# A nanobody against a DUF3168 domain-containing protein

Target, a DUF3168 domain-containing protein from Thermoactinomycetaceae: MINIKPIVYQALGNNQALISIVGDRIDYLKSSSNDLPRITFFEVNNVDGDYVDDQAQSGRVSVQVSIWCGDATHLTPIIQEVNNTMKEIGFYRTSSVDLYENDTQIYHKALRYSAKFNL

Starting nanobody, numbered sequentially along the chain: QVQLQESGGGLVQAGGSLRLSCAASGSTENLKAMGWYRQAPGKQRELVAHSAKLGIELYADSVKGRFTISRDNAKNTVYLQMNSLKPEDTAVYYCNAQLEESDDDFVHYWGQGTQVTVSS

Predicted structure:
């Protein structure tokens, strides 16, 4: 089992174009601030695949990266840089979902990524 | 299929240094990145350092300034120079190789691991 928090956190924080937009507002699981735009990420699924004598032969890890924005026009550049970053660390995008939080009038873009880890 | 062979682990006193090597062999034509992860007993395997073919280097916060990743692309080999070692660095260190199987799919391969033990 891999802990994806460090690789995702370091990769997102190393992207200067992304940091110029979101600053240091990149958090695992839960935002430390309500300021926008901001990014959270978390592990969706981290399961071992094939087994031989109770030993895993492969595994798949899925990660969600959530982008929170007050203005939808700022989403595109953030999405582009997140996609570029996740690809660089070997995760491909499996889905993209637009959400809107009516109470706070905040746009939420949920991006999901997956990577396979073979023996 | 890619095979990864680590070497260079061992026992060292705190403050010491070690250099790890990992050579990739097999079907390496789509090798995009190599890196090092570590796993202490009872913990998940986690990033130490990552080096992409275009020269981008990432480090875990706990090792920045002490560890240096480097690559020899001609030999498909990645190195980890570990200086100022601490007991907290004790773990099995695994080489990781990232290959692109198609435009939209990536696969990571692991080595068998090499033990690093730092005594106080």

All structures here were computed, so every effect on binding is a prediction rather than a measurement.

## 1. Leucine 58 to glycine

The binder's Leu58, in CDR2, rested against Ala11 and Asn14 on a target helix. With glycine there, predicted affinity fell sharply, and the starting design remained the running best. The variant could not be placed reliably on the target. Glycine removes the side chain and loosens the backbone, and either could have cost the fit.

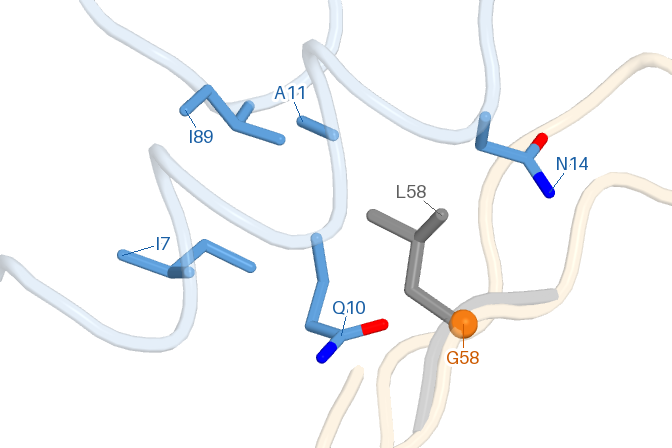
Leucine 58 to glycine, overlaid on the earlier pose near Gln10, Ala11 and Asn14, with the old side chain gray, the new residue orange and the target blue. Throughout, dashed lines are the polar contacts of just the one model drawn; only those that persist from model to model count as bonds in the text.

## 2. Histidine 108 to phenylalanine

In CDR3, His108 hydrogen-bonded to the backbone of target Ile89 and Gly90, lay against Phe117, and paired its main chain with Lys116 and Asn118. The predicted effect of phenylalanine was severely detrimental, and it was dropped. No dependable pose emerged. Phenylalanine keeps a ring but lacks the imidazole nitrogens, which suggests that the side-chain hydrogen bonds mattered.

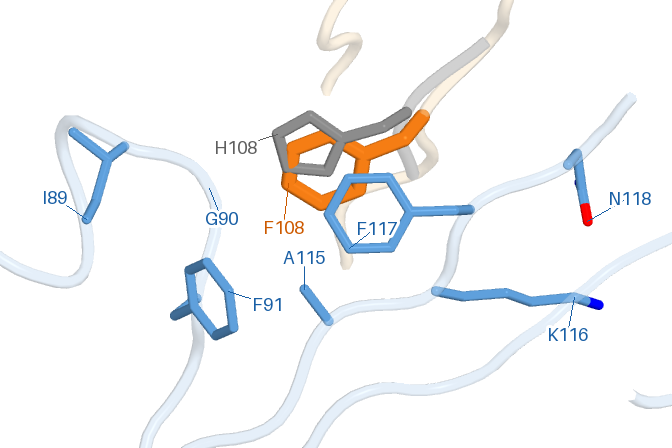
Histidine 108 to phenylalanine, overlaid on the earlier pose near Ile89, Gly90 and Phe117.

## 3. Isoleucine 56 to leucine and glutamine 98 to leucine

Ile56 in CDR2 touched target Glu88. Gln98 in CDR3 lay over target Ile89 and Gly90 and hydrogen-bonded to the backbone of Glu88 and Gly90. The double variant was predicted to outperform the start and became the running best.

Leu56 reached Asn14 as well as Glu88, while Leu98 kept the packing without the hydrogen bonds. The binder's Asp104 gained a salt bridge to target Lys87, and His108 lost its bond to Gly90. Better nonpolar packing may have outweighed the lost bonds, though neither substitution could be credited alone.

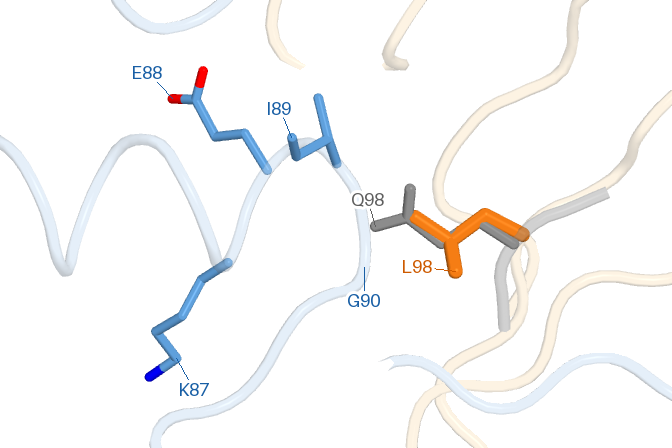
Glutamine 98 to leucine, beside target Glu88, Ile89 and Gly90.

## 4. Leucine 58 to aspartate

The binder's Leu58 now covered target Gln10, Ala11 and Asn14. Aspartate made modeled binding far weaker and was discarded. The complex had no trustworthy arrangement, perhaps because a short, charged side chain is costly to bury against this uncharged stretch of helix.

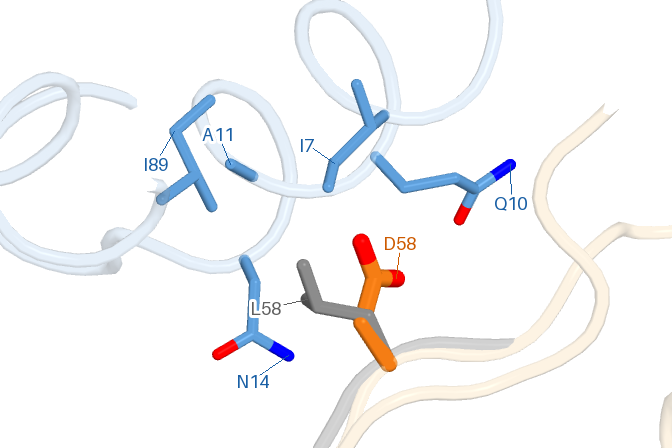
Leucine 58 to aspartate, overlaid on the earlier pose near Gln10, Ala11 and Asn14.

## 5. Histidine 50 to tyrosine and histidine 108 to leucine

His50 in CDR2 touched target Ile89 and hydrogen-bonded to the Glu88 backbone, while His108 bonded to the Ile89 backbone and sat against Phe117. Predicted binding worsened greatly, and both histidines stayed. The pose was too uncertain to read. Leucine, like phenylalanine, cannot make the side-chain bonds of His108, but the bulkier Tyr50 may share the blame.

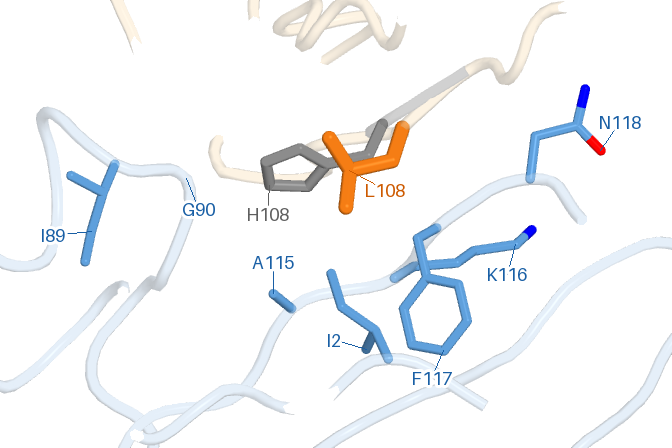
Histidine 108 to leucine, near target Ile89, Gly90 and Phe117.

## 6. Leucine 56 to tyrosine

The binder's Leu56 spanned target Asn14 and Glu88. Tyrosine was predicted to compromise binding and was not kept. It held Glu88 but not Asn14, and the binder's Leu98 came away from Ile89. A rigid ring probably fitted between the two helices less well than leucine.

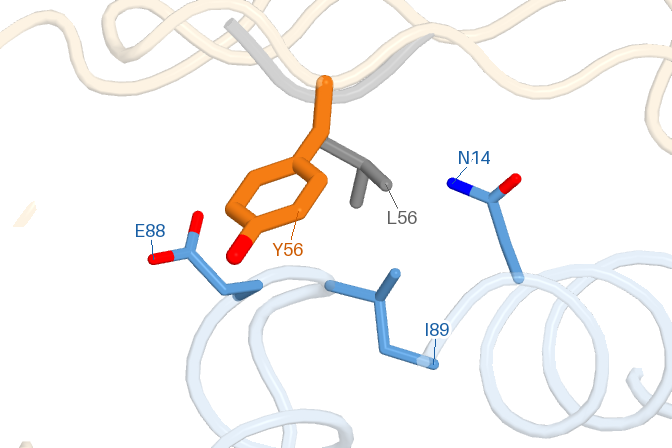
Leucine 56 to tyrosine, near target Asn14, Glu88 and Ile89.

## 7. Valine 107 to phenylalanine

Val107 in CDR3 contacted target Lys116 and Asn118, at the end of a strand. Phenylalanine brought a gain in predicted affinity and joined the running best.

The ring extended to target Ser58 and Phe117, probably covering surface that valine was too short to reach. The binder's Asp105 formed a salt bridge with Lys116, Phe106 met Phe91 and His50 met Ile7, although Tyr37 left Ile2 and Leu56 left Glu88.

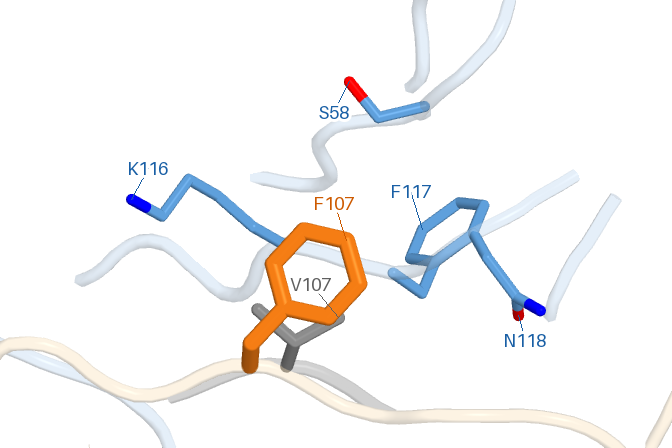
Valine 107 to phenylalanine, beside target Ser58, Lys116, Phe117 and Asn118.

## 8. Leucine 98 to asparagine

The binder's Leu98 lay over target Ile89 and Gly90. The computed effect of asparagine was detrimental, so leucine stayed. Asn98 only grazed Gly90, and despite some new contacts elsewhere, the binder lost the Asp104 salt bridge and the His108 bond to Ile89. Asparagine seemed too short and polar to cover this patch.

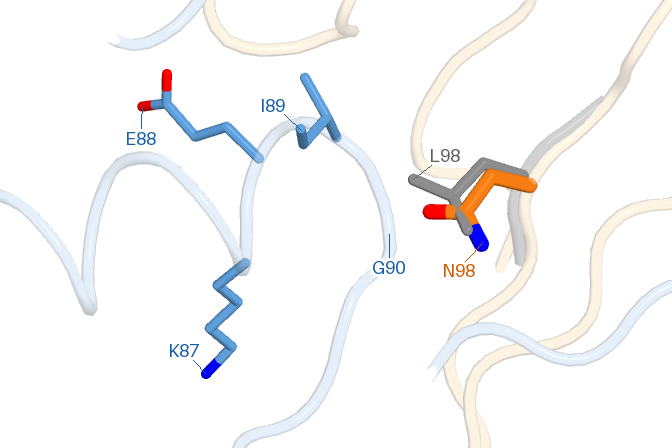
Leucine 98 to asparagine, near target Ile89 and Gly90.

## 9. Leucine 58 to valine and tyrosine 109 to tryptophan

Leu58 sat on target Gln10, Ala11 and Asn14, and Tyr109 in CDR3 just brushed Asn118. The variant roughly matched the running best in predicted binding and did not replace it.

Val58 retained Gln10 and Asn14, the binder's Leu56 took over Ala11, and Trp109 settled against Asn118. A smaller aliphatic residue thus seemed tolerable at 58, unless the tryptophan masked a loss.

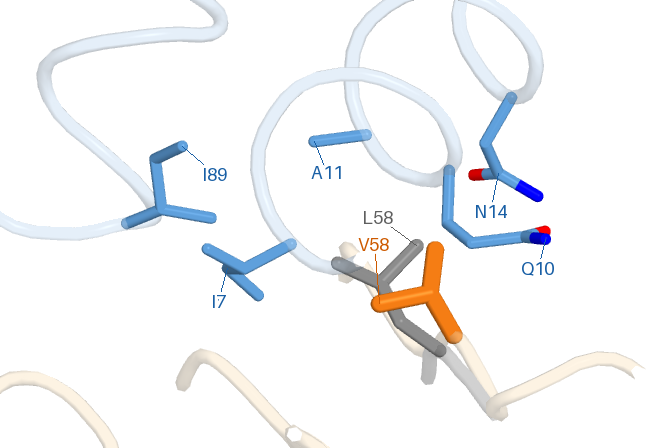
Leucine 58 to valine, beside target Gln10, Ala11 and Asn14.

## 10. Phenylalanine 107 to glutamine

The binder's Phe107 stretched across target Ser58, Lys116, Phe117 and Asn118. Glutamine made predicted binding weaker and was set aside. It touched Lys116 and hydrogen-bonded to Asn118 but gave up Ser58 and Phe117, and the salt bridges from binder Asp104 and Asp105 disappeared. The new hydrogen bonding apparently did not repay the lost nonpolar cover.

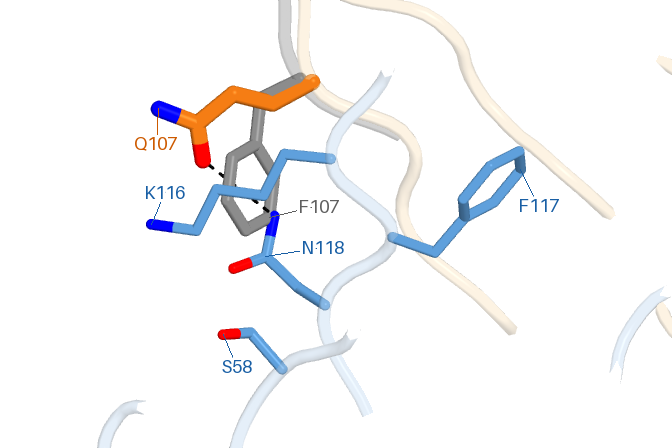
Phenylalanine 107 to glutamine, near target Lys116, Phe117 and Asn118.

## 11. Alanine 52 to histidine and phenylalanine 107 to methionine

Ala52 in CDR2 scarcely reached target Glu88, while Phe107 covered Ser58 and Lys116 through Asn118. Modeled binding held about level, and neither substitution was carried forward.

His52 leaned on Glu88, and Met107 kept all the ring's partners except Ser58. A long nonpolar side chain may therefore suffice at 107, though His52 could have compensated for a cost.

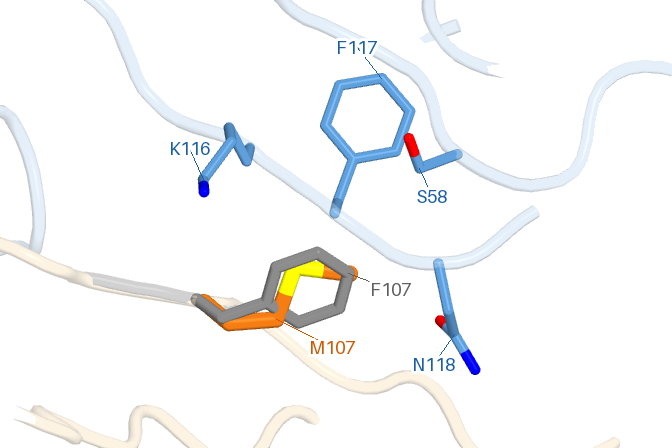
Phenylalanine 107 to methionine, near target Ser58, Lys116, Phe117 and Asn118.

## 12. Leucine 56 to phenylalanine and phenylalanine 106 to methionine

Leu56 touched target Asn14, and Phe106 in CDR3 lay across Lys87, Gly90, Phe91 and Tyr92. Together the substitutions were expected to compromise binding badly, and they were rejected.

Phe56 traded Asn14 for Ala11 and Glu88, and Met106 lost both aromatic partners. The binder's Leu47 and His50 also parted from target Pro6 and Ile7. Either adding a ring at 56 or removing one at 106 could have been responsible.

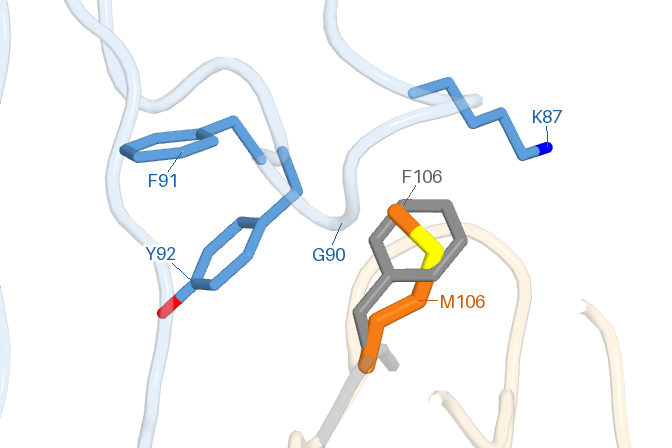
Phenylalanine 106 to methionine, near target Lys87, Gly90, Phe91 and Tyr92.

## 13. Leucine 54 to serine

Leu54 in CDR2 had no consistent contact with the target. Serine raised predicted affinity, and this variant became the running best. Its hydroxyl hydrogen-bonded to target Glu88, and the binder's Leu56 regained that residue too. A small donor probably suited the acidic neighbor better than an idle hydrophobic group.

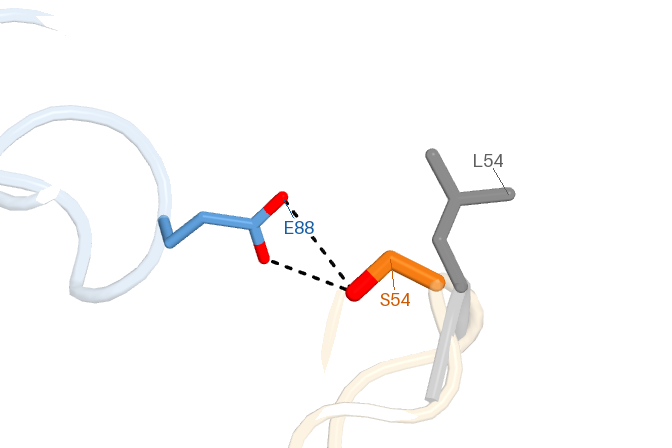
Leucine 54 to serine, beside target Glu88.

## 14. Tyrosine 59 to histidine

Tyr59 in CDR2 made only glancing contact with target Gln10. The predicted effect of histidine was essentially neutral, and tyrosine stayed. His59 was just as peripheral, so there was probably little to gain or lose.

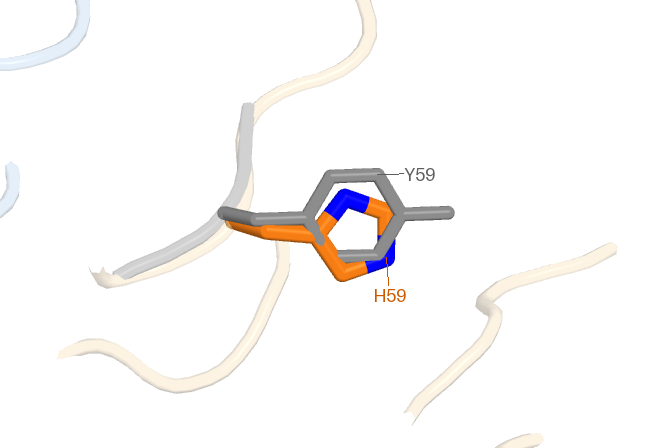
Tyrosine 59 to histidine, with no target residue close enough to draw.

## 15. Phenylalanine 107 to valine

This step restored the binder's original residue where Phe107 covered target Ser58 and Lys116 through Asn118. The running best remained the better predicted binder. Valine reached only Lys116 and Asn118, and binder His108 and Trp110 lost hydrogen bonds to Gly90 and Asn118, respectively. As in step 7, reaching Phe117 appeared to matter.

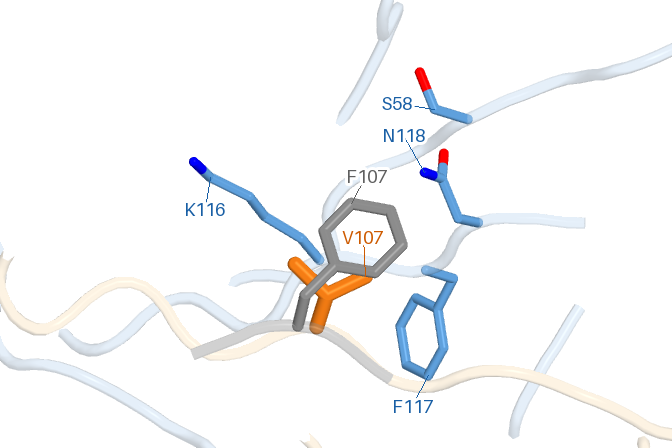
Phenylalanine 107 to valine, near target Ser58, Lys116, Phe117 and Asn118.

## 16. Leucine 56 to histidine

The binder's Leu56 again bridged target Asn14 and Glu88. Histidine made computed binding much weaker and was not retained. It hydrogen-bonded to Glu88 but lost leucine's packing on both sides, and Lys32 in CDR1 also left Glu88. The site seemed to value aliphatic fit over a polar bond.

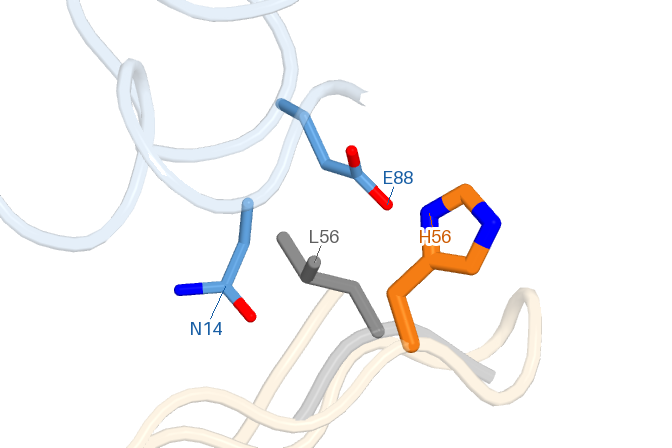
Leucine 56 to histidine, near target Asn14 and Glu88.

## 17. Leucine 56 to tyrosine, alongside Ser54

Tyrosine again replaced the leucine between target Asn14 and Glu88, now in a binder carrying Ser54 and Phe107. Predicted binding worsened greatly, so leucine stayed.

Tyr56 once more kept only Glu88. New hydrogen bonds formed elsewhere, but binder Lys32, Gln44 and Leu47 lost Glu88, Ile2 and Pro6, respectively. The ring may have shifted how the nanobody sat, though the contacts did not clearly explain why the penalty exceeded that of step 6.

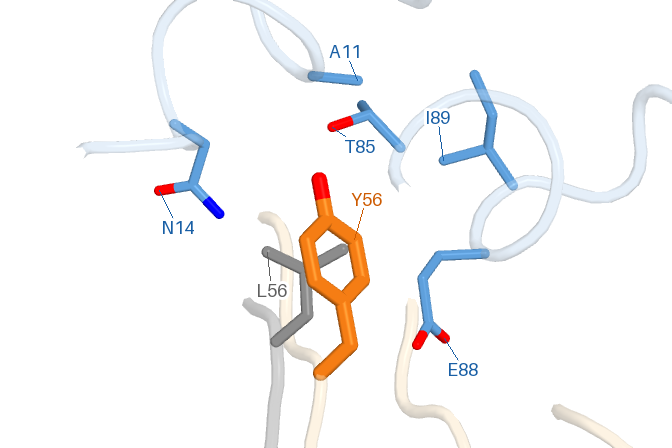
Leucine 56 to tyrosine, near target Ala11, Asn14, Glu88 and Ile89.

## 18. Histidine 50 to lysine

The binder's His50 nestled against target Ile7 and Ile89. Lysine was predicted to impair binding and was dropped. It kept only Ile89, and the binder's Leu56 lost Glu88. A flexible, charged chain was probably a poorer match for the isoleucines than a compact ring.

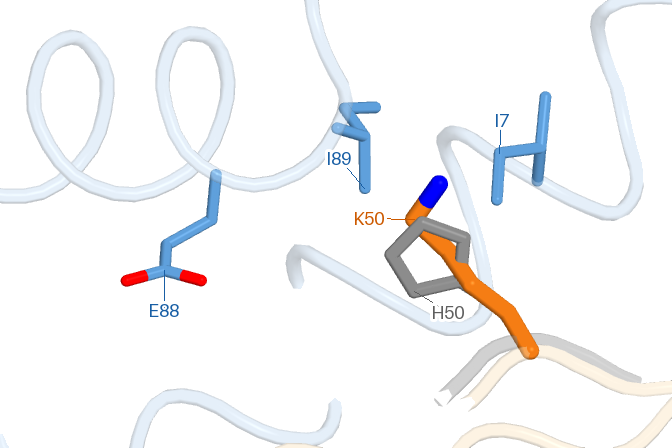
Histidine 50 to lysine, near target Ile7, Glu88 and Ile89.

## 19. Serine 54 to tyrosine and phenylalanine 107 to valine

Ser54 hydrogen-bonded to target Glu88, and Phe107 covered Ser58 and Lys116 through Asn118. The pair caused a large loss of predicted affinity and was rejected.

Tyr54 found no lasting partner, and Val107 held only Lys116. Valine alone had cost less in step 15, so losing the serine's hydrogen bond probably added to the damage.

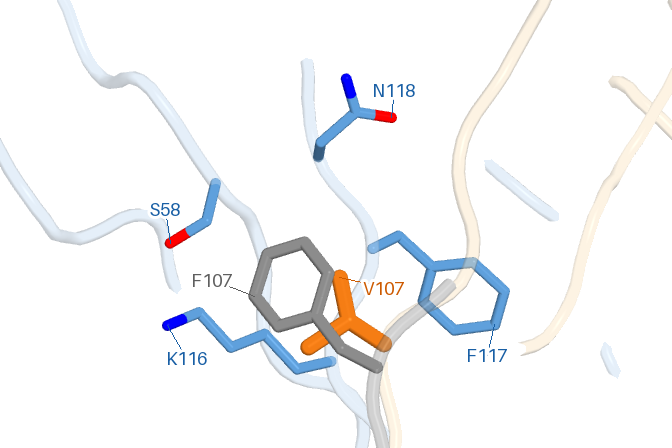
Phenylalanine 107 to valine, near target Ser58, Lys116, Phe117 and Asn118.

## What the target wants from a binder

The best design overall came from step 13 and carried leucine 54 to serine, isoleucine 56 to leucine, glutamine 98 to leucine and valine 107 to phenylalanine. It was predicted to bind far better than the start, with a confidently modeled interface.

Final nanobody: QVQLQESGGGLVQAGGSLRLSCAASGSTENLKAMGWYRQAPGKQRELVAHSAKSGLELYADSVKGRFTISRDNAKNTVYLQMNSLKPEDTAVYYCNALLEESDDDFFHYWGQGTQVTVSS

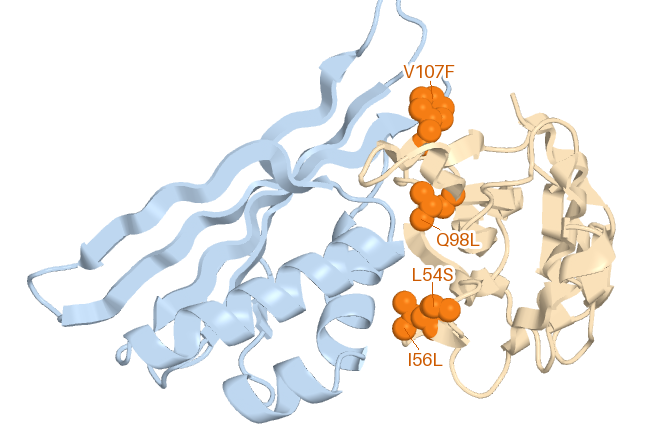
The final complex, with the target pale blue, the binder pale orange and the side chains that differ from the start as orange spheres.

On the target's helices, the predictions favored aliphatic side chains: leucine at binder position 58 against Gln10, Ala11 and Asn14, at 56 between Asn14 and Glu88, and at 98 over Ile89 and Gly90. They also favored a compact histidine at 50 against Ile7 and Ile89, and a small hydrogen-bond donor at 54 for Glu88.

Toward the target's strands, they favored a large nonpolar residue at binder position 107 that reached Phe117, and histidine at 108 to bond with the Ile89 and Gly90 backbone. Phe106, against target Phe91 and Tyr92, looked worth keeping, though it was never changed alone. The framework contacts went untested, including the main-chain pairing of binder Arg45 with the target's N-terminus and the packing of Leu47 and Trp110.

The predictions argued against rings at binder position 56, glycine or aspartate at 58, lysine at 50, asparagine at 98, small or polar residues at 107, and nonpolar replacements for His108. Throughout, a new hydrogen bond tended to help when it cost no packing, and seldom made up for packing that was lost.